User: My target is a DUF3885 domain-containing protein from Pseudomonadota, and my binder is an 83-residue minibinder.

Target sequence: MDFKRITHELTGAGPYRHALFYTFPGGLRFELSEGDSPLDLMLTALHRATVIARDVFGTQDRVLVHMQRFVGASGFELRETLRELRLAGIAVPKVRAIWREADSDTDASDIGSWINCAFEVPAAKLQNLLWCALATDLSTVCPNPQCRVYLIQPASGILLHPYDDRGMDVICRDSTRLRPLYEKHHAWLLDYDRDAMERTFNPAC

Starting binder: GVEELSEDIKRLIEELEGKDVGIELTKQDKQEVKTFYDFFMENLDKFKSEEMRQMIKNLMSKFPVFQKSKKLKKVFEDAFDKV

Predicted starting complex, target first:
């Protein structure tokens, strides 16, 4: 299975990186938590993200994971990310894709690149992966691999991106596949973007 | 299980707030216990992984209320070990 090709063809528009809700049409953006207590933020986010992710992956035995980490010239950050993933119960398997994408603004004196790793894990590890994604901005939460995590169901083309403890983007090339999530979890839709999502899923007449 | 944990928590809170013990739980302390209890109850079927249980225990140990009361901390840790 060519995991790199799958991630690049998922949206029909090539590789994805950041702000998926604003980059691709017809997506959802959920509010995973609010407030200022790191404990409340982490636990609420883990609960909401788990519920949504189980609705997407509940019938699957395996989950396709795409991890991204920006690294400097030494690559030390990747070693730390892999260590923290292992502490969270995520070992990158032998069957994986690894590739580098340069930052378009990088020159020789500002050396850095995006390391991408795509692999499958058992669905039993879904919540462990959500933990890793949600911990990013919560310095007291460990393990904390400090990486971007994308969770992909290739058969449907649904991609989940819990980008931090406060929010999660969900996209699909066929946005009609997101309607059950929109309807079931309407209370968790991010308020700032609610009107845009309502135009997508409840167009006038 | 679930009813057992709820009774243990209620009894322990009453014991800790007893004036003879001298420990007084603040509103924030009680909120932290309730937040963690609600999370535990909503996710019981998801704590089958030893890694997840350990990560949750480690997170719990960073809460001020569980640093104040080893009894309350132990009640939750014992509940996780039974799952």
């Amino acid at each position: 299975m060519d995991f790199k090709r799958i991630t690049h063809e998922l949206t029909g528009a090539g590789p994805y990186r950041h702000a998926l809700f604003y980059t691709f049409p017809g997506g959802l953006r959920f509010e995973l938590s609010e407030g200022d207590s790191p404990l409340d933020l982490m636990l609420t986010a883990l609960h909401r993200a788990t519920v949504i992710a189980r609705d997407v992956f509940g019938t699957q035995d395996r989950v396709l994971v795409h991890m991204q980490r920006f690294v400097g010239a030494s690559g030390f950050e990747l070693r730390e990310t892999l260590r923290e993933l292992r502490l969270a119960g995520i070992a990158v398997p032998k069957v994986r894709a690894i590739w580098r994408e340069a930052d378009s603004d990088t020159d020789a004196s500002d050396i850095g690149s995006w390391i991408n790793c795509a692999f499958e894990v058992p669905a039993a590890k879904l919540q462990n992966l959500l933990w890793c994604a949600l911990a990013t901005d919560l310095s007291t939460v460990c393990p904390n691999p400090q990486c971007r995590v994308y969770l992909i169901q290739p058969a449907s083309g649904i991609l989940l991106h819990p980008y931090d403890d406060r929010g999660m983007d969900v996209i699909c090339r066929d946005s009609t596949r997101l309607r059950p999530l929109y309807e079931k979890h309407h209370a968790w839709l991010l308020d700032y973007d609610r009107d845009a999502m309502e135009r997508t899923f409840n167009p006038a007449c | 299980g679930v009813e057992e944990l709820s009774e243990d928590i209620k009894r322990l809170i009453e014991e800790l707030e007893g004036k003879d013990v001298g420990i007084e739980l603040t509103k924030q302390d009680k909120q932290e216990v309730k937040t963690f209890y609600d999370f535990f109850m909503e996710n019981l079927d998801k704590f089958k992984s030893e890694e997840m249980r350990q990560m949750i225990k480690n997170l719990m140990s960073k809460f001020p209320v569980f640093q104040k009361s080893k009894k309350l901390k132990k009640v939750f840790e014992d509940a996780f070990d039974k799952v």

What is the site like?

Expert: It is mostly helical. The target offers nonpolar side chains, including L39, L43, L46 and W131, along with polar and charged ones such as S37, D40, H47, R54 and Q127. The binder meets them mainly with helices 2 and 4. All structures and binding effects here are computed, and none is measured.

User: The first trial pairs the binder mutations E51T and F63S. Do they compromise recognition of the target?

Expert: No, predicted recognition improves greatly. In helix 4, E51 lies against target G89 and forms a salt bridge with target K125, whereas the shorter T51 rests on target A88. Loop position 63 still touches target L39 after trading its ring for serine. Elsewhere, binder Q28 and E32 gain hydrogen bonds to target D40 and S37, respectively, so helix 2 may sit better. Neither mutation can take sole credit, and both go into the running best.

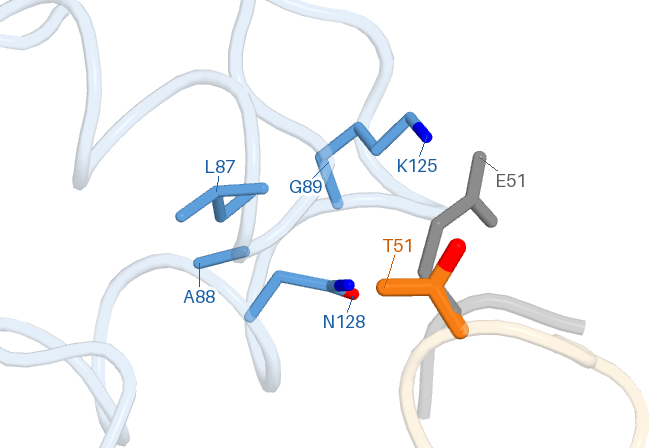
E51T near target A88, G89 and K125, with the old side chain gray, the new one orange and target residues blue. Only one of the repeated predictions is pictured each time, with dashes for its possible hydrogen bonds; the text goes by what most predictions agree on, which may be fewer bonds.

User: Would leaving out T35R mean missing a better binder?

Expert: No, drop it; predicted binding declines. T35 in helix 2 hydrogen-bonds to target D40. Arginine makes a salt bridge there and a hydrogen bond to target T44, but binder Q28 loses its bond to target D40, and binder E32 no longer nestles against target S37. The long side chain seems to cost its neighbors more than it adds.

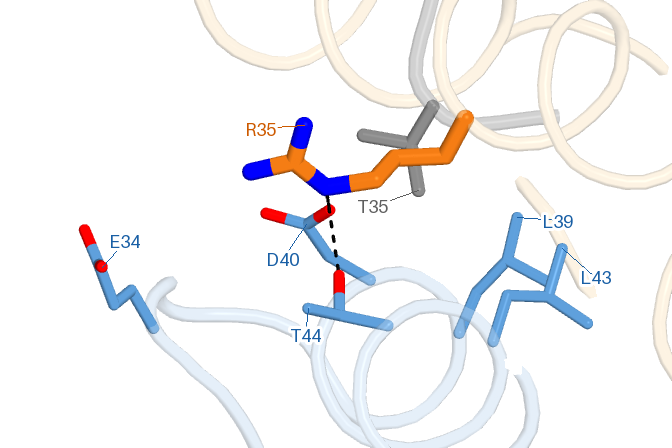
T35R with target D40, L43 and T44.

User: Would F39P help or hurt the interaction?

Expert: It is predicted to hurt badly. F39 in helix 2 lies across target L43, L46 and H47, and the proline variant has no reliable placement on the target. Proline removes that broad nonpolar surface and probably distorts the helix too.

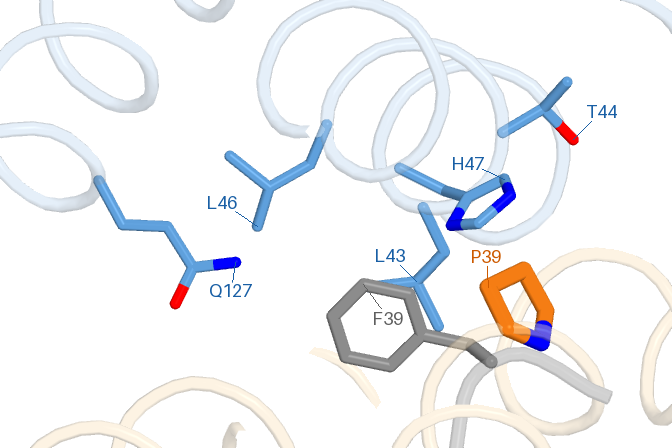
F39P laid onto the earlier pose, beside target L43, L46 and H47.

User: Give a verdict on F39D: tighter, looser or the same?

Expert: Much looser in the prediction, again without a dependable bound structure. Aspartate would put a charge where the ring covers target L43 and L46, and burying a charge against leucines is likely to be costly.

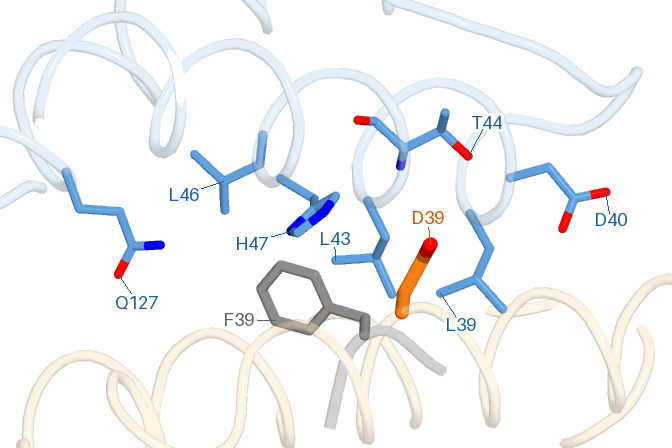
F39D overlaid on the earlier pose, with target L43, L46 and H47.

User: How does N43F rate: helpful, harmful or neutral?

Expert: Harmful to modelled binding. The binder's loop residue N43 only grazes target H47 and Q127. Phenylalanine finds no lasting contact, and the binder sits differently. A small polar residue may suit this loop better than a bulky ring without a partner.

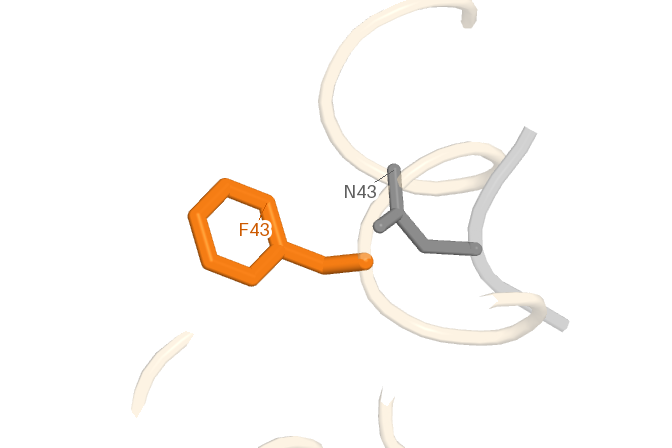
N43F, with the old binder laid onto the new pose.

User: Does the Q28M variant gain or lose affinity?

Expert: It loses a great deal of predicted affinity. Q28 in helix 2 hydrogen-bonds to target D40, and with methionine the binder cannot be placed with confidence. Methionine has similar reach but cannot donate that bond, which suggests the amide matters.

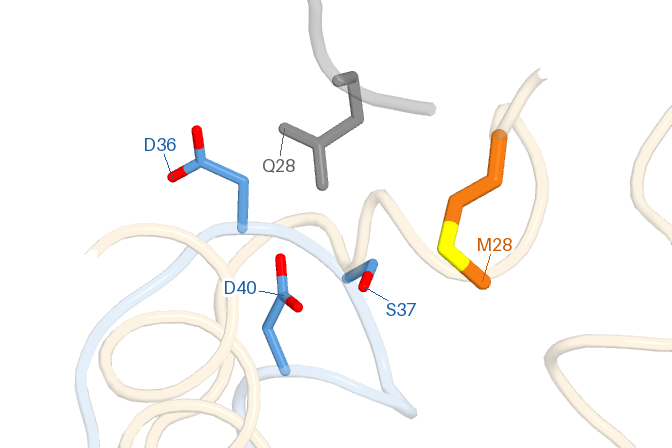
Q28M superimposed on the earlier pose, near target S37 and D40.

User: Does F36L compromise recognition?

Expert: No, computed recognition improves, and F36L joins the running best. In helix 2, F36 touches target L39 and L43. Leucine keeps only the latter contact, but binder T35 now settles against both. The smaller side chain may let the helix fit more closely.

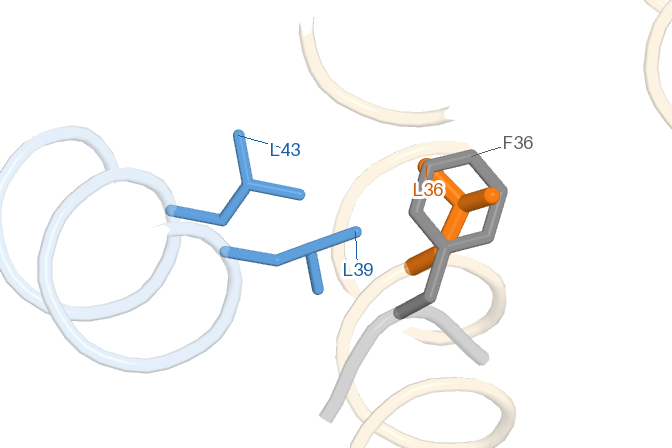
F36L beside target L39 and L43.

User: If I drop E32P from the panel, do I miss a better binder?

Expert: No, binding is expected to fall sharply. E32 in helix 2 hydrogen-bonds to target S37 and leans on target L39, although it lies near the like charge of target D40. The proline variant has no trustworthy pose. Losing the bond and straining the helix probably outweigh any relief from repulsion.

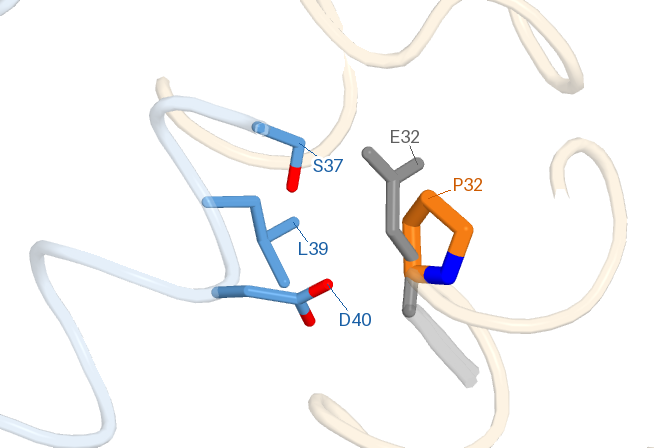
E32P laid onto the earlier pose, with target S37, L39 and D40.

User: Would M55I together with K71E help or hurt?

Expert: The pair hurts predicted binding severely. M55 in helix 4 fits against target A88, W131 and P143, while K71 in helix 6 has no consistent target contact. No convincing complex emerges for the variant. Branched isoleucine may fit poorly where flexible methionine reaches, but this trial alone cannot separate the mutations.

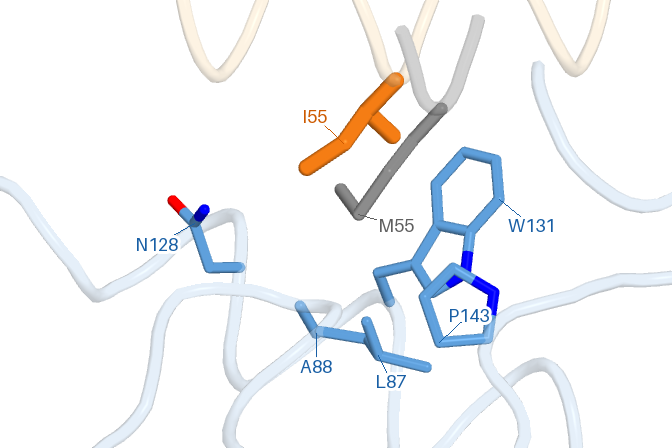
M55I overlaid on the earlier pose, near target A88, W131 and P143.

User: What is the verdict on L36Y: tighter, looser or the same?

Expert: Far looser, as modelled. Tyrosine still touches target L43, but binder E32 loses its hydrogen bond and packing with target S37, and binder T35 comes off target L39. Leucine outperforms both aromatic residues here, so a ring may crowd helix 2, with tyrosine's hydroxyl perhaps an added burden.

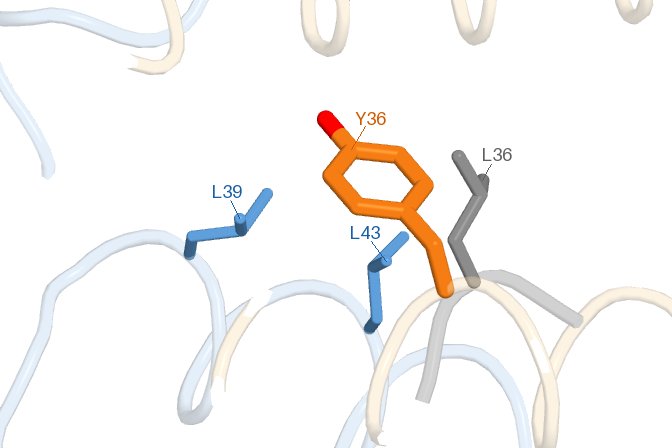
L36Y beside target L39 and L43.

User: Rate S63V with F66V: helps, hurts or neutral?

Expert: It hurts heavily in the prediction. The binder's S63, in a loop, and F66, in helix 5, only brush target L39, yet the variant has no reliable bound arrangement. Such light contacts don't explain the loss, and neither mutation can be singled out.

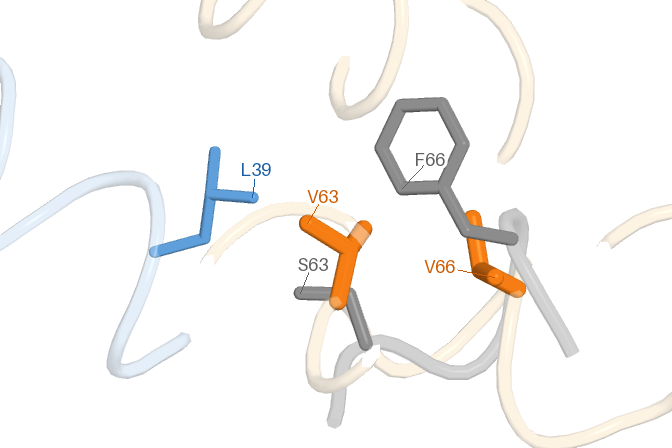
S63V and F66V laid onto the earlier pose, near target L39.

User: Tell me whether K46I gains or loses affinity.

Expert: It gains predicted affinity and enters the running best. K46 in helix 3 touches target Q127 and hydrogen-bonds to the backbone of target A124, but sits near the positive target R54. Isoleucine keeps only the contact with target Q127, and removing the repulsion plausibly pays for the lost bond. Nearby, binder N43 moves its hydrogen bond from target Q127 to H47. Binder E42 loses its bond to that histidine, and binder T35 leaves target L43.

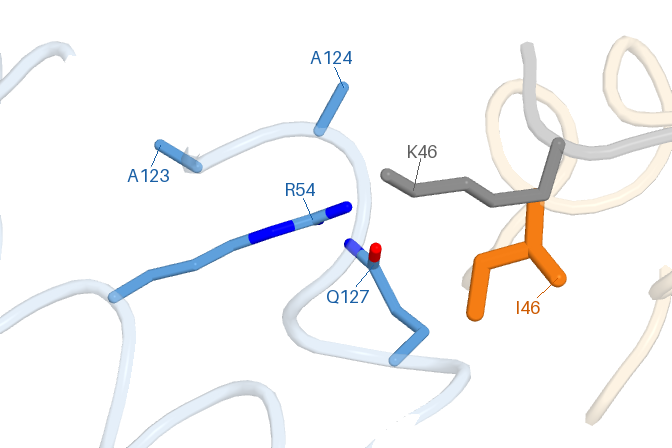
K46I with target R54, A124 and Q127.

User: Is recognition compromised by F39M?

Expert: No, predicted recognition is about the same, so F39 stays. Methionine keeps target L43 and L46 but not H47. Binder I46 and I56 pick up target T50 and W131, respectively, while binder Q28 loses a hydrogen bond to target S37. Taken with proline and aspartate, this suggests the position needs nonpolar bulk, though not necessarily a ring.

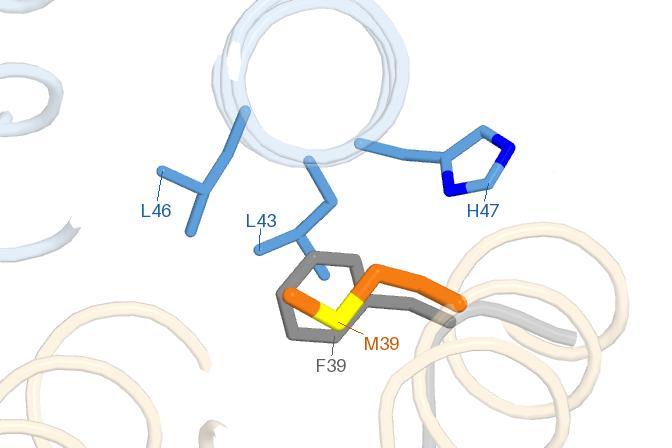
F39M beside target L43, L46 and H47.

User: Would skipping M52T mean missing a better binder?

Expert: No, it is expected to bind about equally, and M52 stays. M52 in helix 4 rests on target Q127 and N128, while threonine just skims the latter. New contacts from binder I56 to target W131 and binder K62 to target T140 may compensate.

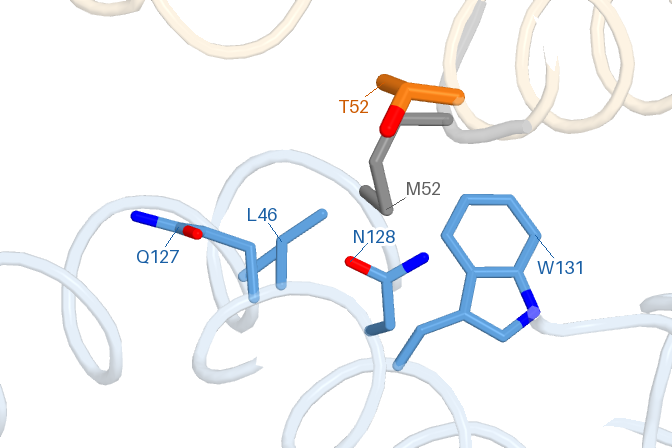
M52T with target Q127, N128 and W131.

User: Would K71E alone help or hurt?

Expert: Neither, really; computed binding is about level, so K71 remains. Neither side chain holds a target contact from helix 6. That points to M55I as the likely cause of the earlier pair's loss, although the running best has since acquired K46I.

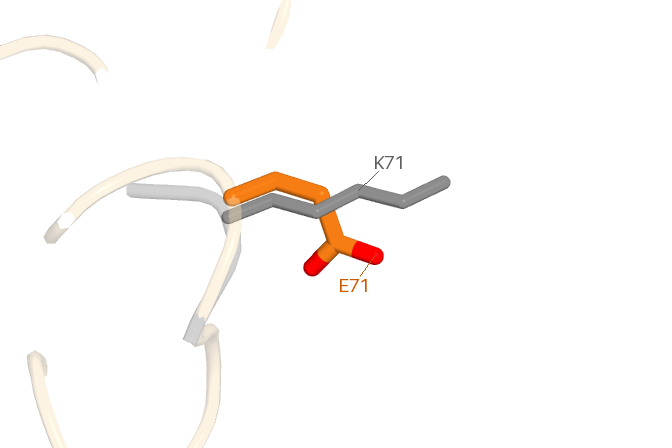
K71E on the binder.

User: Which design is best overall, and what does this target want?

Expert: The best carries E51T, F63S, F36L and K46I. It is predicted to bind far better than the start, with a confidently modelled interface.

Its sequence: GVEELSEDIKRLIEELEGKDVGIELTKQDKQEVKTLYDFFMENLDIFKSETMRQMIKNLMSKSPVFQKSKKLKKVFEDAFDKV

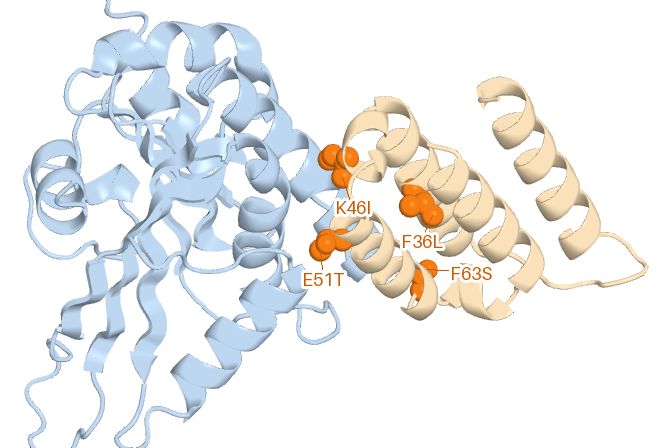
The final complex, with the target pale blue, the binder pale orange and side chains that differ from the start as orange spheres.

The predictions favor a nonpolar center on the binder: compact leucine at 36 and phenylalanine or methionine at 39 against the target's leucines, with binder M55 and L59 meeting target W131. They also favor hydrogen-bonding side chains at binder Q28, E32 and T35, facing target S37 and D40, and at binder N43, facing target H47. Near target R54, the best design keeps a salt bridge from binder D45 and has uncharged isoleucine at 46. Binder T51 and S63 are favored as a pair, while positions 52 and 71 tolerate the mutations tried.

On the binder, the predictions argue against proline in helix 2, aspartate at 39, aromatic rings at 36 or 43, arginine at 35, methionine at 28, paired valines at 63 and 66, and probably isoleucine at 55.